User: What chemical problem does a minibinder face at this site on the PucR family transcriptional regulator from Rubrobacter?

Target: MSPEPQDLDRLLGDLGGSEVLDGFAALISPLERYDREHNSDLAKTLRVYFESNANASEAAQRLYLHRNSLNYRLLRVQSITGLDLGDPKAKLALQLGLLRATERDRANEPQHPQQVAGNGDRNSQG

Starting binder: MDSFEVMEKVLQMIINGEDTKKIEKFYKKQYKELLKTASKQDKLIIPAQVEFFDKLIKKIEAQ

Here is the predicted structure of the unmutated complex.
């Protein structure tokens, strides 16, 4: 099932576009509701945390946050979702939920890649 | 067998092409037993695992 890394990436993308992960995405829904109600980015924070191999210092750097701010956000994530980020089962469940939620967001986004926030005059597709 | 081990076993049964009714009976029984003593956290996770397999099995049966 994992002969090549690009095969794994493609499989994960296919799963994220599939309704079979909707039950896992429901674990993320309280976090998404909180973010909408409070204009916060806790779901993004959690995604970056997992992309950083669950390394809080690295995630804080990627999010341009102080380490204490990241830690506080992760405590809020645990409180809102009811899931312990130190438990491998909870981590897997949240990662599957985020995989689904992220692919839904990509499907709804216009294709206007990173503008601004950096010095990207162009995100070159070409 | 914890919920993670159940999930791994069910995925293996699906990969091996086992009968979908047998697979469904297996994970529903295992998850029902696990819920009897589940932690608060597992009470949130297990329903997500059940829905995942319910939908996956339906997709397999539709092929």
């Amino acid at each position: 099932m994992s002969p090549e890394p690009q095969d794994l990436d493609r499989l994960l993308g296919d799963l994220g576009g599939s309704e079979v992960l909707d039950g896992f995405a429901a674990l993320i829904s309280p976090l998404e509701r909180y973010d909408r109600e409070h204009n916060s980015d806790l779901a993004k924070t959690l995604r970056v945390y997992f992309e950083s191999n669950a390394n809080a210092s690295e995630a804080a750097q990627r999010l341009y946050l102080h380490r204490n701010s990241l830690n506080y956000r992760l405590l809020r994530v645990q409180s809102i979702t009811g899931l312990d980020l130190g438990d491998p089962k909870a981590k897997l469940a949240l990662q599957l939920g985020l995989l689904r939620a992220t692919e839904r967001d990509r499907a709804n986004e216009p294709q206007h890649p990173q503008q601004v926030a950096g010095n990207g005059d162009r995100n070159s597709q070409g | 067998m914890d919920s993670f081990e159940v999930m791994e076993k069910v995925l293996q049964m699906i990969i091996n092409g086992e009968d979908t009714k047998k697979i469904e009976k297996f994970y529903k029984k295992q998850y029902k037993e696990l819920l009897k003593t589940a932690s608060k956290q597992d009470k949130l996770i297990i329903p997500a695992q059940v829905e995942f397999f319910d939908k996956l099995i339906k997709k397999i049966e539709a092929q």

Expert: It has to cover a mixed surface, where hydrophobic side chains and exposed glycines lie among charged residues. The target offers Val20, Leu21, Phe24, Leu27, Leu83 and Leu92, along with the acids Glu19, Asp22 and Asp87 and the base Lys89. The binder meets them mainly with its third helix, helped by its first. All structures and binding effects here are computed, not measured.

User: The first candidate is E51N. The binder's Glu51 lies against the target's Gly23. Would you keep it or drop it?

Expert: Keep it; predicted binding improves greatly, making this the running best. Asn51 still touches Gly23 and adds a hydrogen bond to its backbone. An amide can donate that bond where a carboxylate cannot, which probably explains the gain.

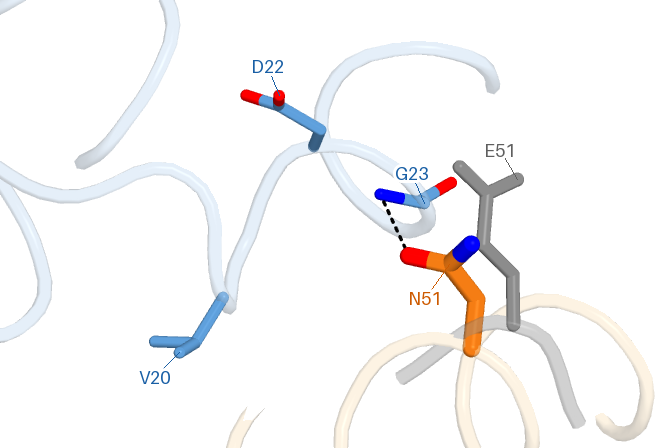
E51N beside the target's Val20, Asp22 and Gly23, with the old side chain gray, the new one orange and target residues blue. Each close-up shows one of several predicted models, with close polar atoms joined by dashes; the description keeps to bonds found in a majority of the models.

User: The binder's Ala48 nestles against Gly23, Phe24 and Leu27. Where does A48K stand relative to the running best?

Expert: Far behind in predicted binding. The model cannot place this candidate reliably, so its contacts are unknown. A long, charged lysine probably cannot fit where a methyl group sits.

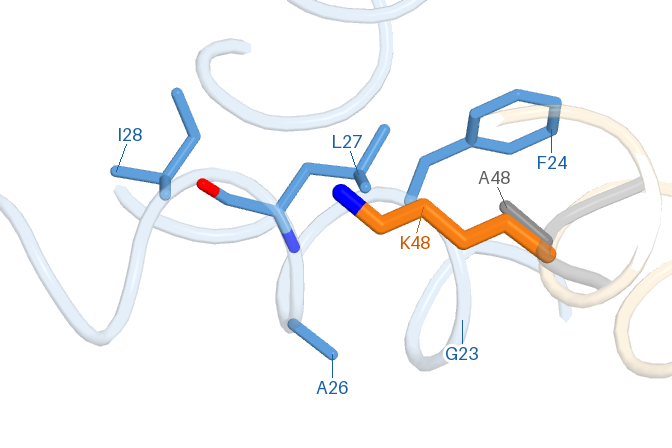
A48K laid onto the earlier pose, near the target's Gly23, Phe24 and Leu27.

User: The binder's Leu44 rests on Gly82 and Leu83 in a target loop. Any binding benefit from L44K?

Expert: None; it is a large predicted liability. Lys44 touches Thr81 and Gly82 but leaves Leu83, suggesting that the hydrophobic pairing of leucines matters.

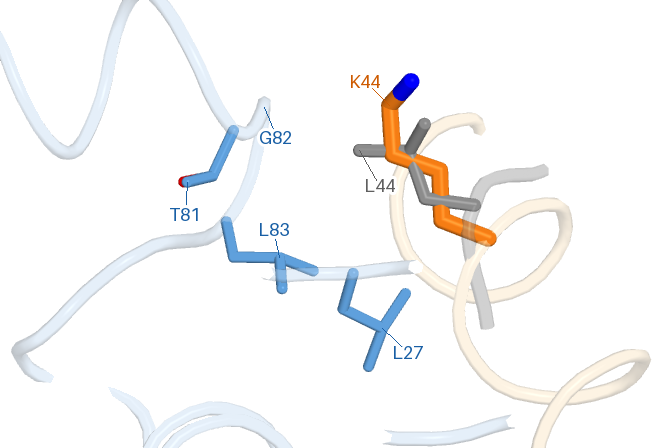
L44K with the target's Thr81, Gly82 and Leu83.

User: The binder's Lys55 lies along Glu19 and Val20 and forms a salt bridge with Asp22. In which direction does K55R push binding?

Expert: Sharply downward, by prediction. Arg55 still touches Glu19 and Val20, and gains a salt bridge and backbone hydrogen bond with Glu19, but gives up Asp22. The partner may matter more than simply keeping a positive charge.

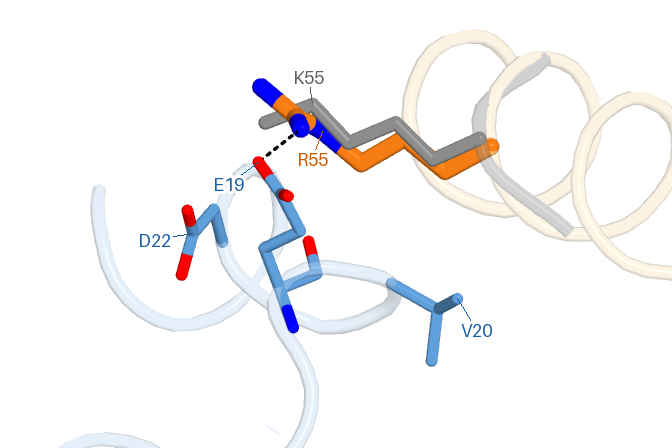
K55R with the target's Glu19, Val20 and Asp22.

User: The binder's Phe4 contacts Lys89 and Leu92, while its Gln41 touches Leu83 and hydrogen-bonds to Asp87 and the Asp84 backbone. How does F4W/Q41W compare with the running best?

Expert: Its predicted affinity falls far short, and no dependable pose emerges. The bulky indoles may crowd the interface, but neither substitution can be blamed individually.

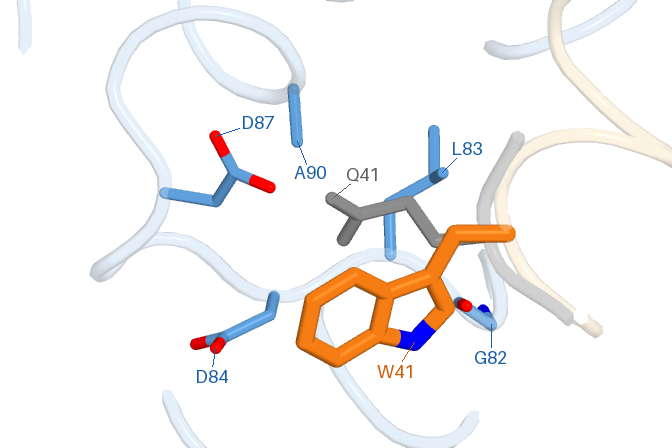
Q41W, from the F4W/Q41W pair, near the target's Leu83, Asp84 and Asp87.

User: The binder's Phe52 covers Val20, Leu21 and Phe24. Does it bind better with F52L?

Expert: No, much worse in the prediction. Leu52 keeps Val20 and Phe24 but misses Leu21. Leucine is hydrophobic too, yet seems too small to replace the ring.

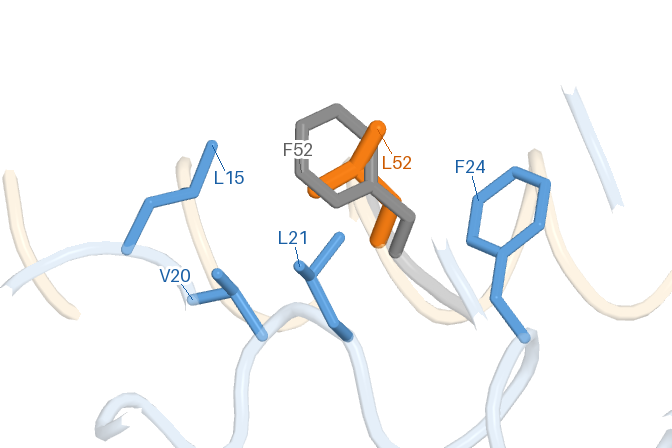
F52L with the target's Val20, Leu21 and Phe24.

User: Q41R alone replaces the binder glutamine that meets Leu83, Asp84 and Asp87. Keep or drop?

Expert: Drop it; predicted binding suffers badly. Arg41 forms a salt bridge with Asp87 and touches Lys89, but loses Leu83 and the Asp84 backbone bond. The binder's Ile45 also loses the target's Ala90. An ion pair apparently cannot repay the loss of glutamine's fit against this loop.

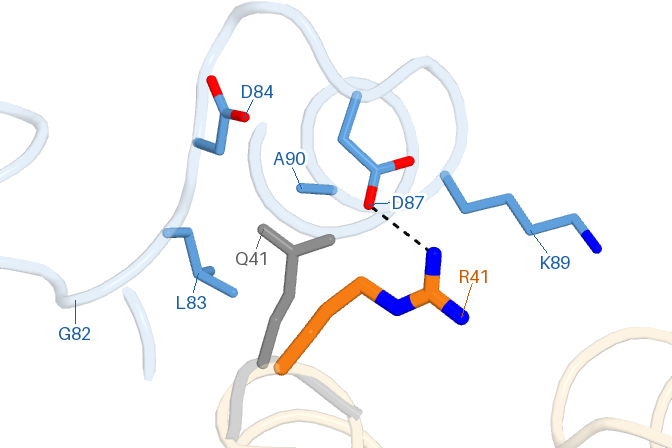
Q41R with the target's Leu83, Asp84, Asp87 and Lys89.

User: Where does A48N stand, replacing the binder alanine beside Gly23, Phe24 and Leu27?

Expert: Behind the running best, as modelled. The binder adopts a different pose, with Asn48 touching Thr81 and Gly82 and hydrogen-bonding to the Thr81 backbone. Like lysine, asparagine may be too large or polar for the original spot.

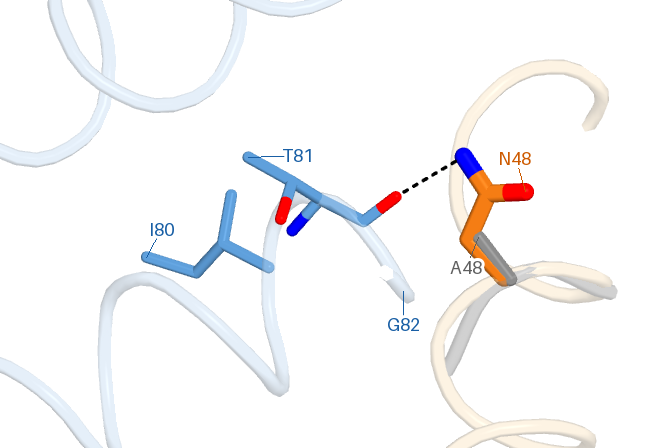
A48N near the target's Thr81 and Gly82, with the old binder laid onto the new pose.

User: The binder's Met7 touches Phe24, and its Gln12 has no lasting target contact. Any benefit from M7F/Q12E?

Expert: Yes, a predicted benefit, and both substitutions enter the running best. Phe7 reaches Leu92 as well as Phe24, while Glu12 finds no regular partner. Broader hydrophobic coverage is a plausible cause, though the paired change leaves the credit unassigned.

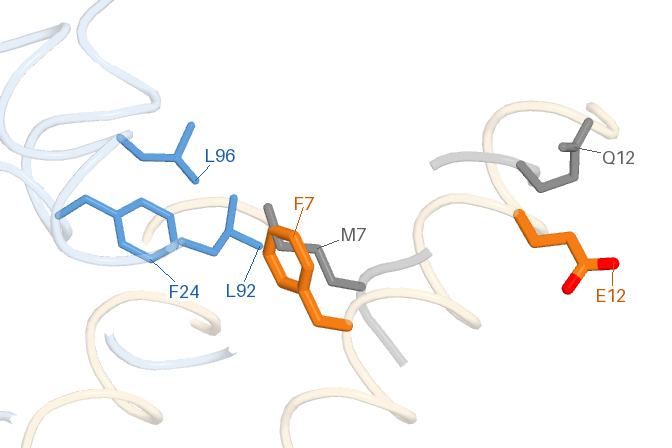
M7F/Q12E, with the target's Phe24, Leu92 and Leu96.

User: On this new background, which way does L44K push binding, replacing the binder leucine on Gly82 and Leu83?

Expert: Steeply downward again in the prediction, this time without a trustworthy pose. The updated first helix does not appear to make a charge here tolerable.

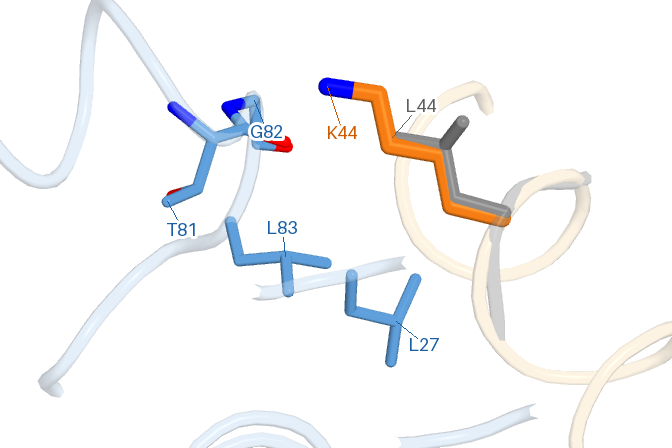
L44K laid onto the earlier pose, near the target's Thr81, Gly82 and Leu83.

User: The binder's Phe4 leans on Lys89 and Leu92. How does F4M compare with the running best?

Expert: It outperforms it in predicted affinity and is carried forward. Met4 touches only Leu92, and a hydrogen bond that the binder's Lys55 makes to the Glu19 backbone in the preceding design disappears. The contacts do not explain the gain, though flexible methionine might fit more easily beside Phe7.

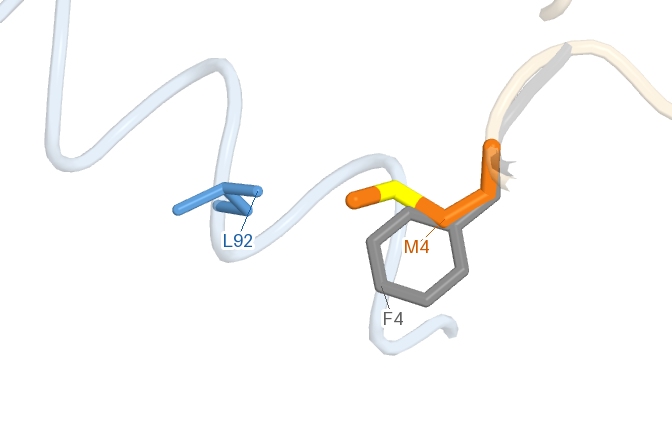
F4M beside the target's Leu92, with the old binder laid onto the new pose.

User: The binder's Glu12 has no consistent target partner, and its Phe52 spans Val20, Leu21 and Phe24. Is binding better with E12M/F52V?

Expert: No, it is predicted to be far worse. Met12 remains unengaged, and Val52 misses Leu21. Elsewhere the binder's Lys55 regains its Glu19 backbone bond and its Leu56 reaches Val20. The resemblance to F52L points toward the lost ring, although Met12 could contribute.

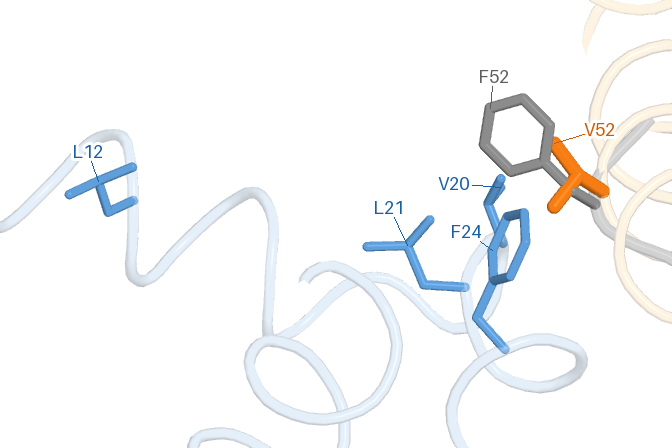
F52V, from the E12M/F52V pair, with the target's Val20, Leu21 and Phe24.

User: The binder's Asp42 forms a salt bridge with Lys89. Would you keep D42N?

Expert: Drop it; computed binding suffers. Asn42 only grazes Lys89. It has a similar shape but no charge, so the lost salt bridge is the likely cost.

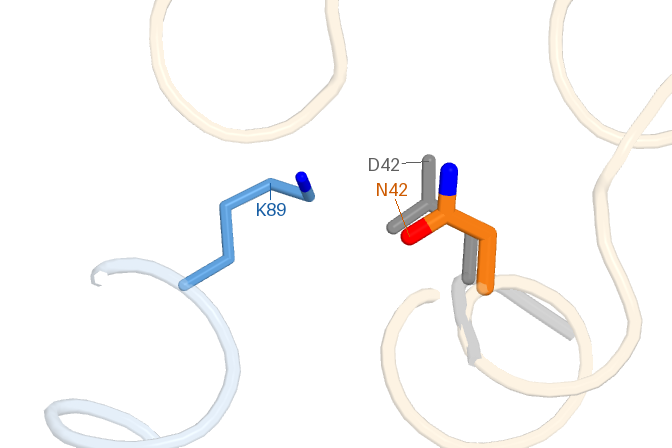
D42N beside the target's Lys89.

User: The binder's Phe7 and Gln49 both contact Phe24. Where does F7Y/Q49H stand?

Expert: Far behind the running best in the prediction, with its placement uncertain. A new hydroxyl or a rigid imidazole might disturb the packing around Phe24, but their effects cannot be separated.

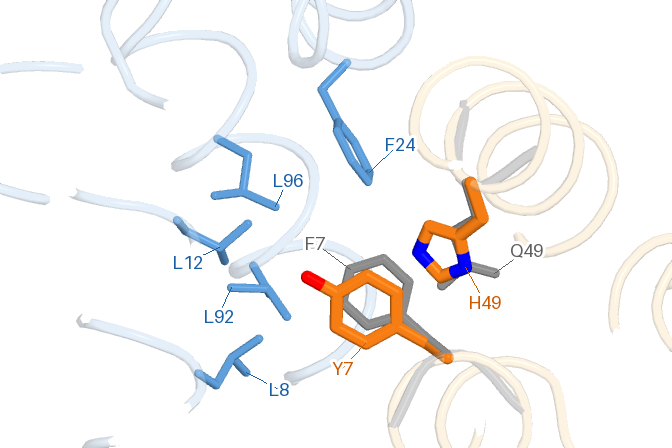
F7Y/Q49H laid onto the earlier pose, near the target's Phe24, Leu92 and Leu96.

User: Any benefit from L44N, in place of the binder leucine against Gly82 and Leu83?

Expert: None; it is a severe predicted liability. Asn44 merely brushes Leu27 and Thr81. Since a neutral amide and lysine both fare poorly, losing the hydrophobic side chain seems to be the shared problem.

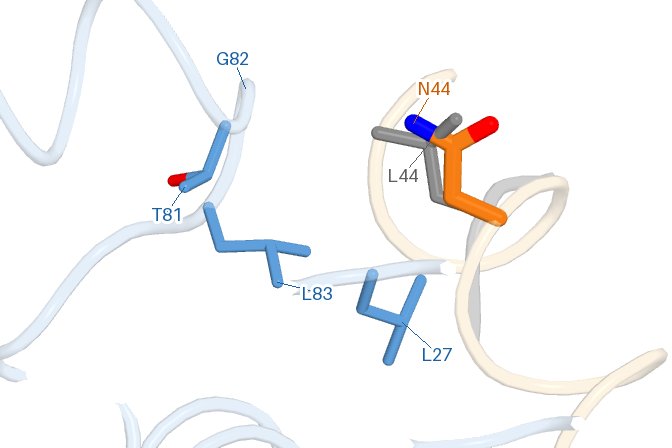
L44N with the target's Leu27, Thr81, Gly82 and Leu83.

User: In which direction does D42E push binding, given the binder aspartate's salt bridge with Lys89?

Expert: Strongly downward, as computed. Glu42 touches Lys89 without forming the bridge, while the binder's Met4 picks up the target's Pro88. The extra methylene probably misplaces the carboxylate. Together with D42N, this suggests that both charge and length count.

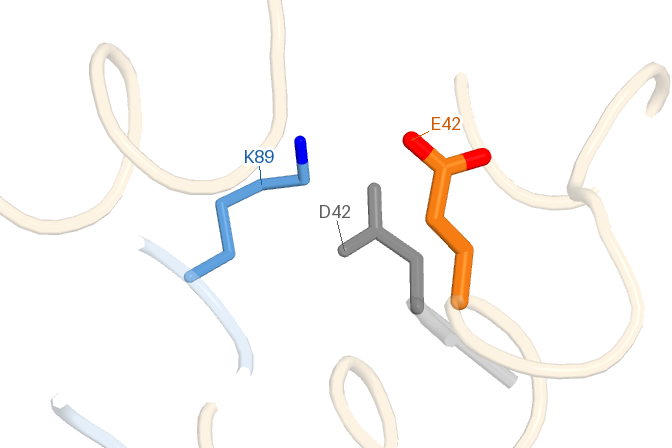
D42E beside the target's Lys89.

User: The binder's Glu8 makes no persistent target contact. How does E8L compare with the running best?

Expert: It matches it closely in predicted affinity and is not carried forward. Leu8 does not engage the target either, which probably explains the indifference.

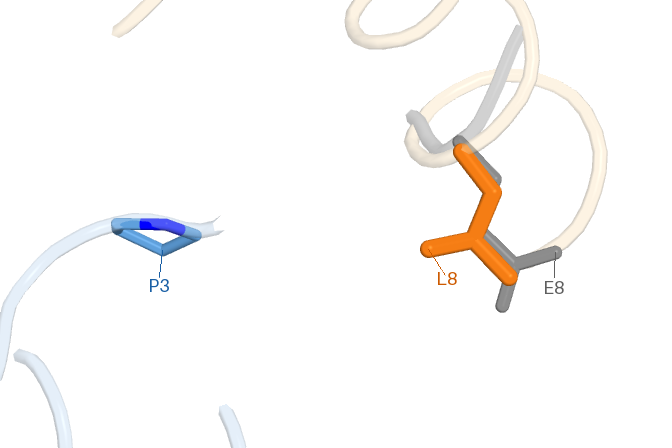
E8L, with the target's Pro3.

User: Which design is best overall?

Expert: The one carrying F4M/M7F/Q12E/E51N. Its predicted binding is far better than the starting binder's, and its interface is modelled with confidence.

Final binder: MDSMEVFEKVLEMIINGEDTKKIEKFYKKQYKELLKTASKQDKLIIPAQVNFFDKLIKKIEAQ

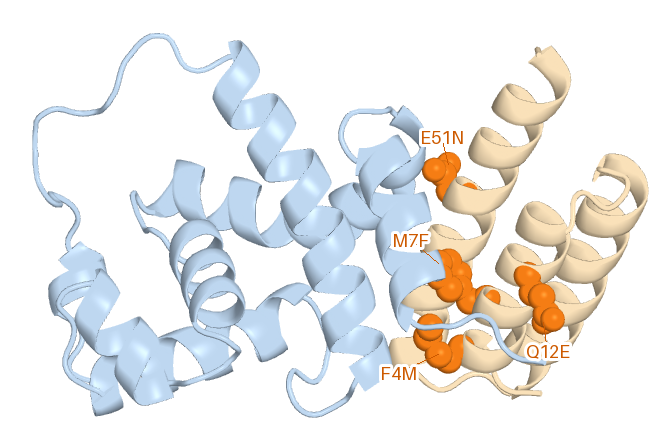
The final complex, with the target pale blue, the binder pale orange and side chains that differ from the start as orange spheres.

User: What does this target want from a binder?

Expert: The predictions favor a closely fitted hydrophobic center on the binder's third helix: Leu44 against the target's Leu83, tiny Ala48 against Gly23, Phe24 and Leu27, and aromatic Phe52 across Val20, Leu21 and Phe24. The binder's Ile45 and Gln49 also lie in the interface, though neither is varied alone. On its first helix, flexible Met4 meets Leu92 and Phe7 meets Phe24, the latter supported only as part of a pair.

Around that center, the predictions favor polar groups of the right reach: the binder's Asn51 for the Gly23 backbone, Gln41 for Asp87 and the Asp84 backbone, Asp42 for Lys89, and Lys55 for Asp22. They argue against polar residues at binder position 44, larger polar ones at 48, smaller aliphatic ones at 52, arginine at 41 or 55, and neutralizing or lengthening the acid at 42.